# Side-chain swaps in a minibinder against a Pectobacterium YCII-related protein

An arginine sits amid the binding site on the YCII-related domain-containing protein from Pectobacterium, in a loop leading into a strand. Facing it is a 92-residue minibinder. Every structure and every shift in binding described here comes from a computer model's assessment of predicted interfaces, with nothing measured.

Target sequence, possibly a single domain: MHEHKTAEFQVTLCLAAESARRTPCRSGYRPNHKDPVSGAYFMGQFHFDGEIAAGETTSATVTVIASAEQVDTLSRVGTWTLWEGPHYIGYVTLNQ

Starting binder: MYKVYVMSMDGVELAAEADTKKEAVKAVKKLIKEIAPNVKVSDDLKVHVVPDDEDGDDNVYLGFEIVGDTLLYSLSLVEEQESYNFVVEYED

The two are predicted to dock like this:
């Protein structure tokens, strides 16, 4: 099944201060992304300058692997959450 | 038939097929053990992986959700900054 594609977004990445993550994230970070409508997970990799720790925010590019429907959802909704296993890590917002 | 998909930044792969949901869940456990061989994973896959030491240096997390009839597993390797999704869904 090859209904998934890559898409790239310019985003603001926010790591929640309460996240379980104890070490800074480096560029190339690949958390689980959660579809804000379906609740399904999709893959995405962030690229940004420097490191980002819990409670911090940075501008980034994210490359996602998702279905065409999911890409349309992300574009329309403009924000979604990030997870490491069962742990909420933060969120992403599309730059307008 | 139940299909087990593995999703990562390498893409989407059909990794297993099973006649029952229980067999599909066993396949997910096997795949997780292949990815993270040094970590214990419970038979029901709903329990957090216990850390290697008491300092709280947890490296592997496994989350589980059900959406409709689909089982979703979220695996994360924290030090590696890597994640995998496992999707179990019924397909004819």
């Amino acid at each position: 099944m090859h209904e998934h594609k890559t898409a790239e977004f310019q985003v603001t990445l926010c790591l929640a201060a309460e996240s379980a993550r104890r070490t800074p994230c480096r560029s190339g970070y690949r958390p689980n992304h959660k579809d804000p409508v379906s609740g399904a997970y999709f893959m995405g990799q962030f690229h940004f300058d420097g490191e980002i720790a819990a409670g911090e925010t940075t501008s980034a590019t994210v490359t996602v692997i998702a279905s065409a429907e999911q890409v349309d959802t992300l574009s329309r909704v403009g924000t979604w959450t990030l997870w490491e296993g069962p742990h909420y890590i933060g969120y992403v917002t599309l730059n307008q | 038939m139940y299909k087990v998909y593995v999703m990562s930044m390498d893409g989407v792969e059909l990794a297993a097929e099973a006649d029952t949901k229980k067999e599909a869940v066993k396949a997910v456990k096997k795949l997780i053990k292949e990815i993270a061989p040094n970590v214990k994973v419970s038979d029901d896959l709903k329990v957090h992986v216990v850390p290697d030491d008491e300092d709280g240096d947890d490296n592997v997390y496994l989350g589980f959700e059900i959406v409709g009839d689909t089982l979703l597993y979220s695996l994360s390797l924290v030090e590696e900054q890597e994640s995998y999704n496992f999707v179990v869904e019924y397909e004819d």

The binder's last strand runs alongside that arginine, the target's Arg30. Swapped residues always belong to the binder, and the partners they touch belong to the target. Each mutant is compared with the parent sequence, the best design so far.

## Phe7, Tyr79, Leu82 and Gln85

What happens with phenylalanine in place of Met7, tyrosine in place of Glu79, leucine in place of Glu82 and glutamine in place of Asn85? Met7 grazes His4, Tyr41 and Met43, and Glu79 grazes Arg26. Glu82 forms a salt bridge with Arg30, while Asn85 hydrogen-bonds to Asn32 and rests on Tyr41 and Met43.

The mutant ranks far lower, with no reliable pose. Leucine cannot form the salt bridge, but any of the swaps could be responsible.

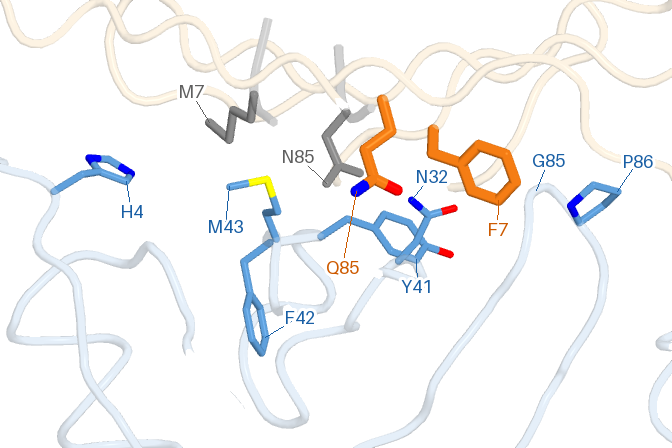
Gln85 and Phe7 near the target's Asn32, Tyr41 and Met43, with old side chains gray, new ones orange and target residues blue. Only one of the repeated predictions is pictured each time, with dashes for its possible hydrogen bonds; the text follows the consensus of the predictions, so the two can differ.

## Trp81

How does tryptophan fare in place of Gln81? This last-strand glutamine lies against Cys25, Arg26 and Tyr29, and hydrogen-bonds to the backbones of Arg26 and Arg30.

The swap is predicted to diminish binding sharply, leaving the binder's placement uncertain. A rigid double ring probably fits poorly where a slim amide meets the target's loop.

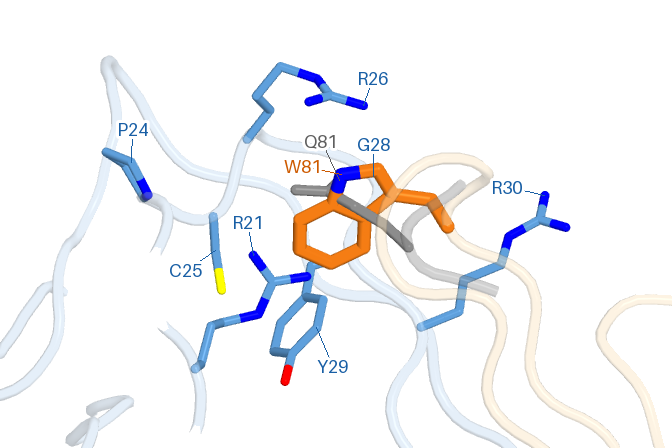
Trp81, overlaid on the parent's pose, beside the target's Arg26, Tyr29 and Arg30.

## Ser9, Asn62, Ile75 and Leu81

What follows from serine in place of Met9, asparagine in place of Leu62, isoleucine in place of Leu75 and leucine in place of Gln81? Met9 reaches from a loop across Arg30, Met43, Gly44, Gln45 and Ile65. Leu62 skims Gly85 and Pro86, Leu75's backbone bonds to Asn32, and Gln81 holds the Arg26 loop.

These swaps are expected to hurt badly, and no convincing complex emerges. Losing methionine's reach or glutamine's amide could matter, though neither is tested alone.

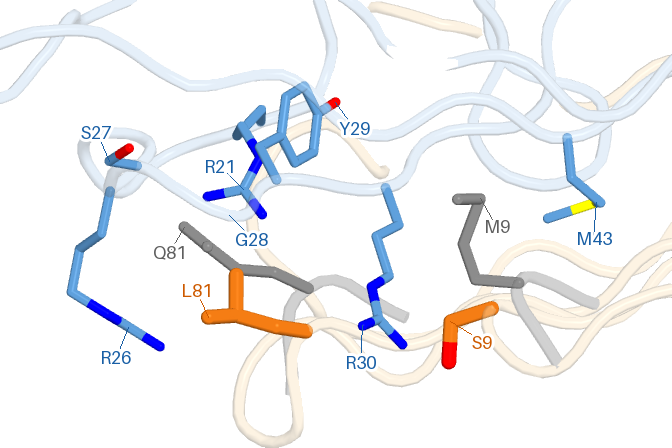
Leu81 and Ser9, overlaid on the parent's pose, near the target's Arg26, Arg30 and Met43.

## Ile8, His61, Ala63 and Asp65

Consider isoleucine in place of Ser8, histidine in place of Tyr61, alanine in place of Gly63 and aspartate in place of Glu65. Ser8 brushes Met43 and Ile65, Tyr61 leans on His87, Gly63 brushes Gly85 and Pro86, and Glu65 pairs with Lys34. Which way does binding move?

The mutant ranks lower. His61 hydrogen-bonds to His87 and Ala63 settles against Gly85 and Pro86, but the salt bridge disappears. Aspartate may be too short to reach Lys34, a loss that could outweigh the new contacts.

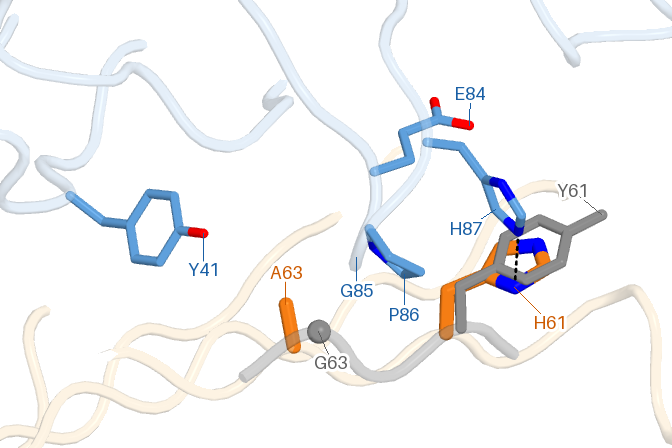
His61 and Ala63 beside the target's Glu84, Gly85, Pro86 and His87.

## Asn48, Glu61, Asp72 and Tyr81

What about asparagine in place of His48, glutamate in place of Tyr61, aspartate in place of Leu72 and tyrosine in place of Gln81? His48 contacts Pro86, Tyr61 contacts His87, Leu72 skims Gly39 through Tyr41, and Gln81 nestles against the Arg26 loop.

A steep fall in binding is predicted, with no trustworthy pose. Another aromatic ring at 81 is a plausible culprit, although the other swaps may contribute.

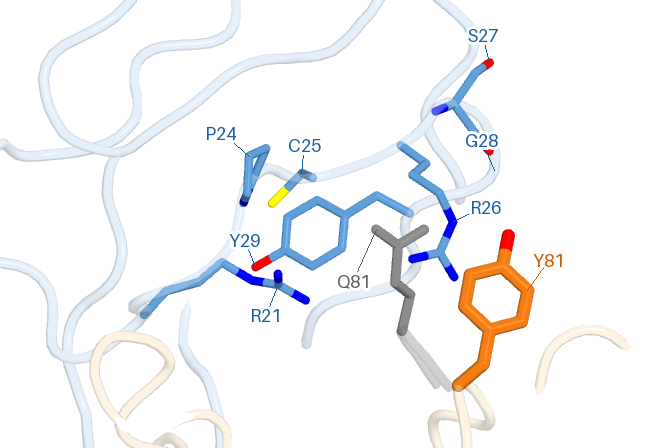
Tyr81, overlaid on the parent's pose, near the target's Cys25, Arg26 and Tyr29.

## Asp62

Leu62, in the fourth strand, only grazes Gly85 and Pro86. What does aspartate in place of Leu62 do?

It is expected to hurt greatly. Asp62 makes no lasting target contact, and so small an interface change hardly explains the result. Leucine may support the binder's hydrophobic core, where a charge would be costly.

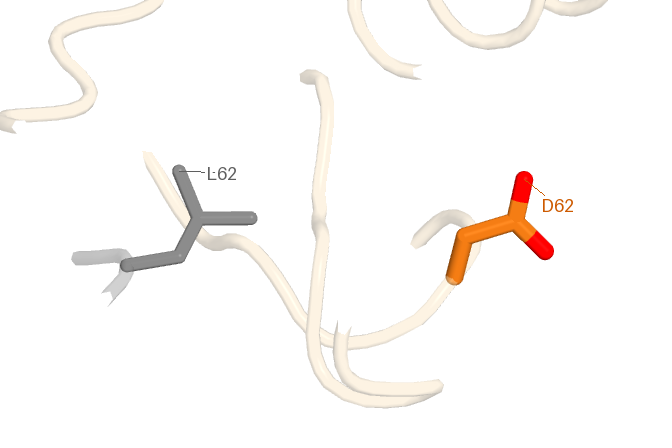
Asp62, with the parent binder overlaid on the mutant's pose and no target residue close enough to draw.

## Arg82

Glu82 offers its carboxylate to Arg30. How does the binder respond to arginine in place of Glu82?

It ranks much lower. Arg82 lies against Arg30, bringing positive charges together. Trading attraction for repulsion is the likely cause.

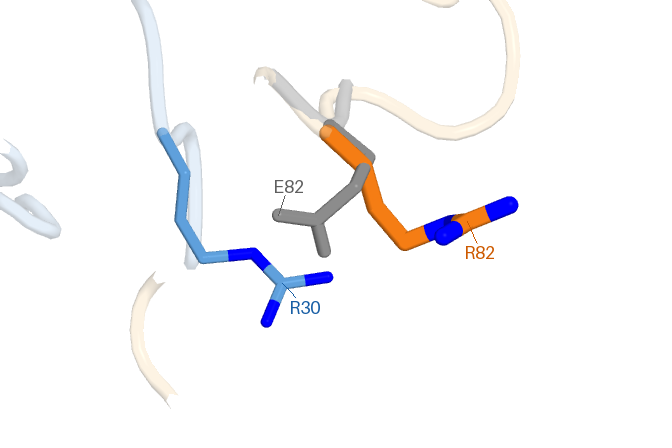
Arg82 next to the target's Arg30.

## Pro58

Asp58 sits in a loop with no persistent target contact. What is the effect of proline in place of Asp58?

The swap is predicted to boost binding and enters the parent sequence. Pro58 has no steady partner either, so contacts do not explain the gain. Proline may stiffen the loop in a useful shape.

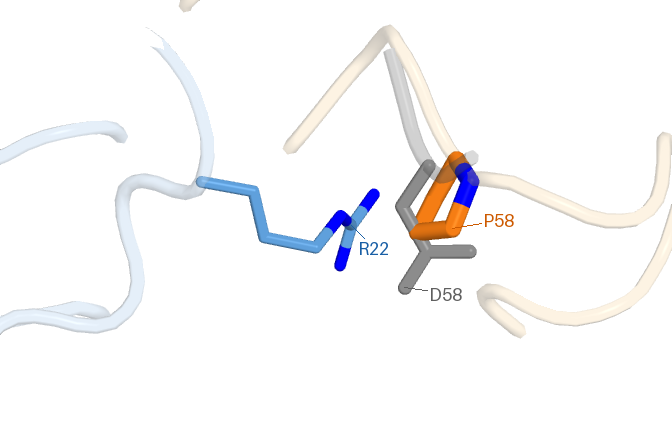
Pro58 near the target's Arg22.

## Lys84

In the current parent, the binder's Tyr84 hydrogen-bonds to Asn32 through its backbone. What comes of lysine in place of Tyr84?

This mutant ranks far lower and has no dependable pose. Lysine offers the same backbone, so the explanation may lie within the binder, where the ring could brace the last strand.

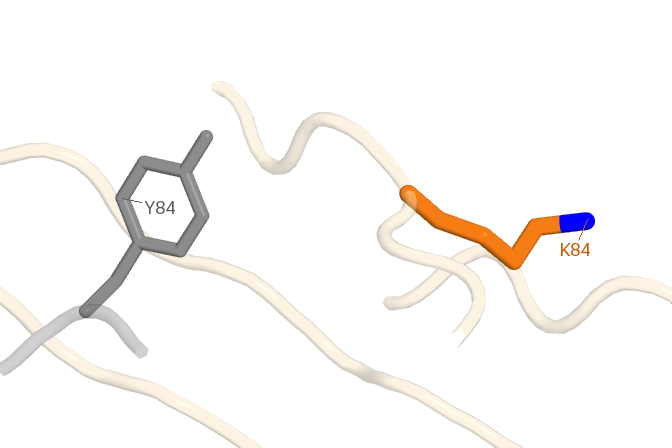
Lys84, overlaid on the parent's pose, with no target residue close enough to draw.

## Lys7

Met7, in the first strand, now rests on Met43. How does lysine in place of Met7 compare?

It is expected to hurt. Lys7 hydrogen-bonds to the Tyr41 backbone but gives up the Met43 packing, and the binder's Tyr84 loses its bond to Asn32. In this setting, the new bond apparently fails to repay the lost nonpolar contact.

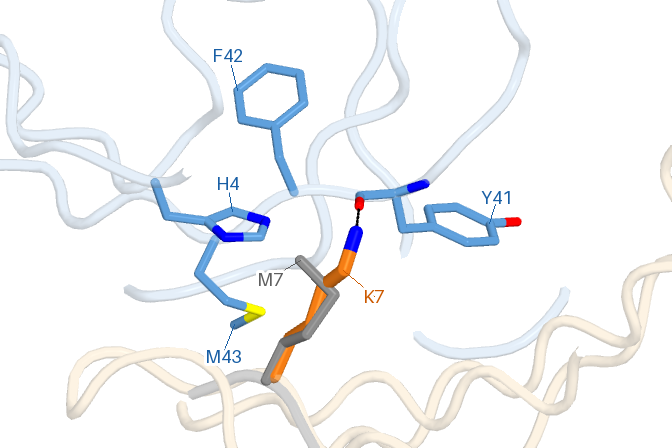
Lys7 beside the target's Tyr41 and Met43.

## Lys47, Pro48, Ala61 and Ser72

Take lysine in place of Val47, proline in place of His48, alanine in place of Tyr61 and serine in place of Leu72. The first two now have no steady target partners, Tyr61 leans on His87, and Leu72 skims Gly39 through Tyr41. How does the combination do?

It ranks higher and becomes the parent sequence. Ala61 and Ser72 only brush the target, while the binder's Val67 gains contact with Gly39 and Ala40, and its Glu89 with Met1. Smaller side chains may let the sheet settle closer, but no single swap can claim the credit.

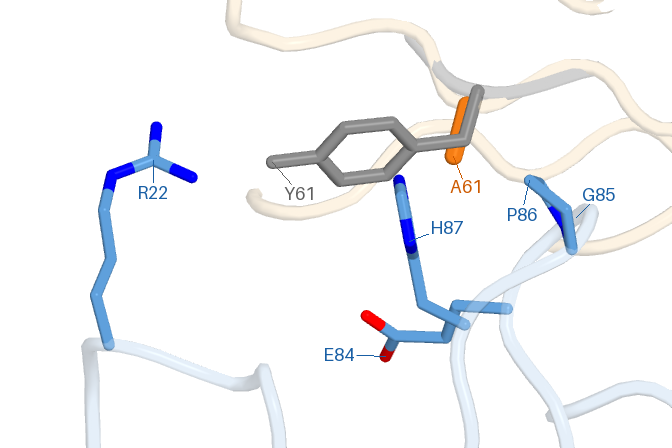
Ala61 facing the target's Glu84, Gly85, Pro86 and His87.

## Asp79

Glu79, in the loop before the last strand, now makes a backbone hydrogen bond to Arg26. What changes with aspartate in place of Glu79?

Predicted binding diminishes drastically, and the pose becomes uncertain. The charge is unchanged, so reach or loop shape probably matters, though the contacts leave the cause open.

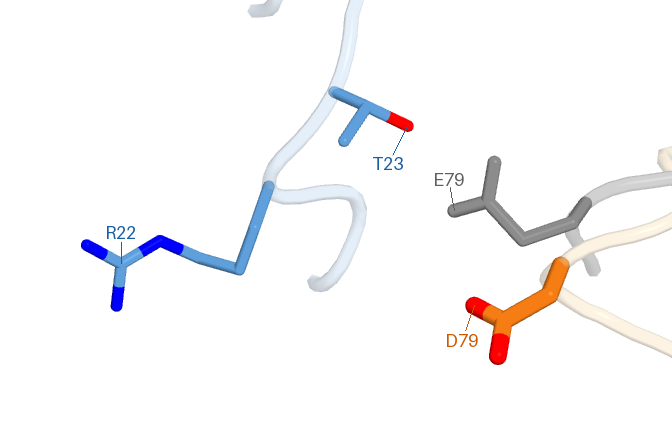
Asp79 near the target's Arg22 and Thr23.

## Lys7, Leu51, Asn57 and Val66

What results from lysine in place of Met7, leucine in place of Pro51, asparagine in place of Asp57 and valine in place of Ile66? Met7 now only grazes His4, Tyr41 and Met43, and the others lack steady target contacts.

Together they are expected to help, and all are carried forward. Lys7 bonds to the Tyr41 backbone and this time also packs against Met43. Asn57 meets Arg22, and the binder's Pro48 and Val50 reach Pro86 and His87, although some bonding to Asn32 is lost. Since Lys7 alone ranks lower in an earlier parent, either its value depends on context or its companions supply the gain.

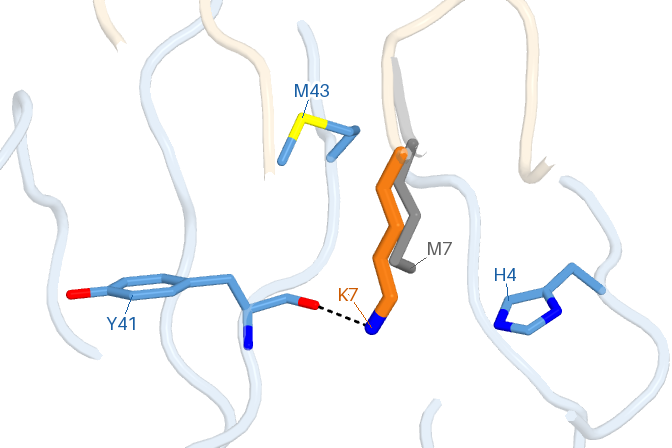
Lys7 among the target's His4, Tyr41 and Met43.

## Ala50, Arg62, Arg65 and Gln79

Val50 touches His87 and Leu62 skims Gly85 and Pro86. Glu65 pairs with Lys34 and bonds to Tyr41, and Glu79 now also forms a salt bridge with Arg26. What happens with alanine in place of Val50, arginine in place of Leu62, arginine in place of Glu65 and glutamine in place of Glu79?

The mutant ranks far lower. Arg62 reaches Pro86 and Gln79 keeps the backbone bond, but Ala50 and Arg65 lose touch with the target. Both salt bridges vanish, which, along with another charge at 62, may explain the fall.

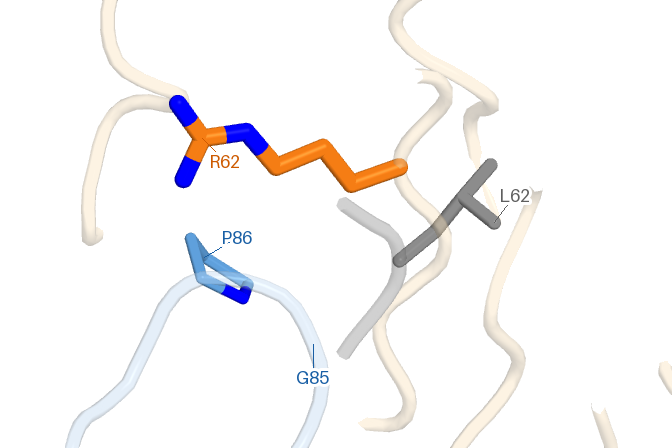
Arg62 beside the target's Gly85 and Pro86.

## Asn81

Gln81 now bonds to Arg21 as well as the Arg26 and Arg30 backbones, and lies against Tyr29. How does asparagine in place of Gln81 perform?

It ranks about level, and the parent keeps glutamine. Asn81 bonds to the Gly28 and Arg30 backbones, while the binder's Val78, Glu79 and Ser83 lose backbone bonds. A shorter amide seems able to compensate by finding other partners.

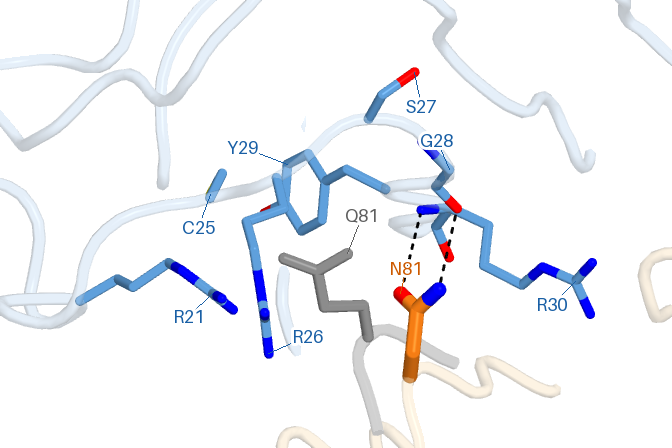
Asn81 near the target's Arg26, Gly28 and Arg30.

## Val75

Leu75, in the fifth strand, now makes only glancing contact with Asn32. What does valine in place of Leu75 bring?

Predicted binding hardly moves, so leucine stays. Val75 likewise brushes Asn32. The binder's Tyr84 regains its bond to Asn32 while its Ser74 lets go of Tyr41 and Gly85, changes that may cancel.

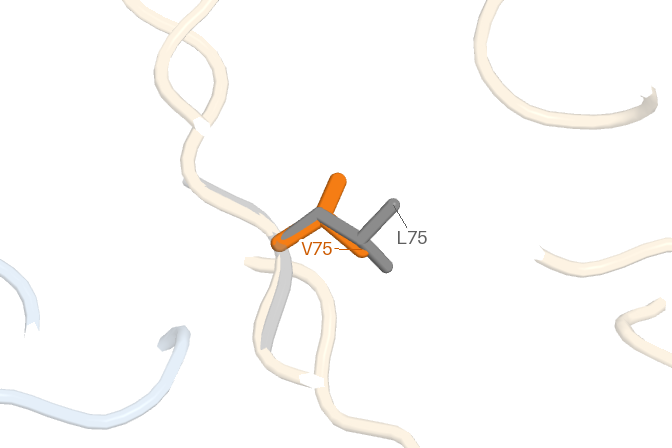
Val75, with no target residue close enough to draw.

## Arg5, Ile9, Ser61 and Ile78

What follows from arginine in place of Tyr5, isoleucine in place of Met9, serine in place of Ala61 and isoleucine in place of Val78? Tyr5 rests on Met1, Met9 spans the patch around Met43, Ala61 skims Glu84 through His87, and Val78's backbone bonds to Arg21.

The set is expected to hurt and is dropped. Ser61 and Ile78 gain contacts with Glu84, but Arg5 leaves Met1, and Ile9 no longer reaches Met43 or Ile65. Branched isoleucine may cover this patch less well than flexible methionine, though its effect is not isolated.

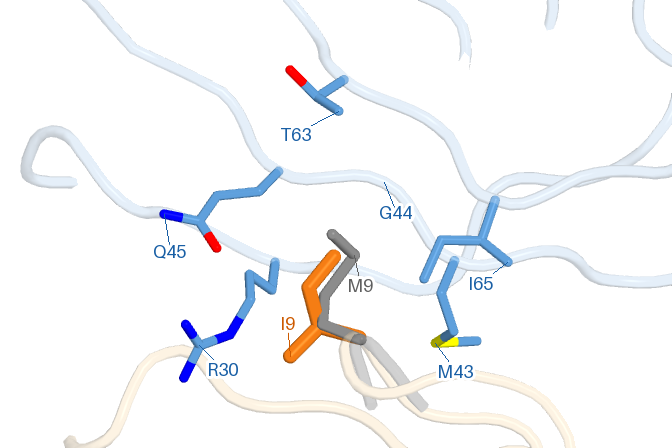
Ile9 facing the target's Arg30, Met43, Gly44, Gln45 and Ile65.

## The resulting design

The best design carries Lys7, Lys47, Pro48, Leu51, Asn57, Pro58, Ala61, Val66 and Ser72. It ranks far higher than the start, with a confidently predicted interface.

Final binder: MYKVYVKSMDGVELAAEADTKKEAVKAVKKLIKEIAPNVKVSDDLKKPVVLDDEDGNPNVALGFEVVGDTLSYSLSLVEEQESYNFVVEYED

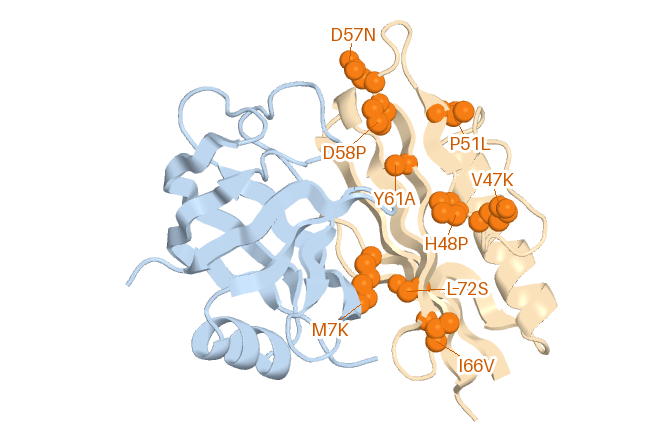
The whole final complex, with the target pale blue, the binder pale orange and side chains differing from the start as orange spheres.

## What this target asks of a binder

The predictions favor a binder strand whose Gln81 and Ser83 pair with the target's Arg30 backbone, with an amide side chain at 81. They favor glutamates at binder positions 82, 79 and 65, facing the target's Arg30, Arg26 and Lys34, though the evidence for 65 comes only from combined swaps.

Combined swaps also point to keeping the binder's flexible Met9 over the target's Met43 patch, and to small residues being acceptable at 61 and 72. Away from the main contacts, the predictions favor Pro58, Leu62 and Tyr84 in the binder, perhaps for holding its shape.

They argue against a bulky ring at 81, a positive charge at 82, shortening Glu79, and charges at 62 or 84. A new hydrogen bond, such as that from the binder's Lys7, is not by itself enough to raise predicted binding.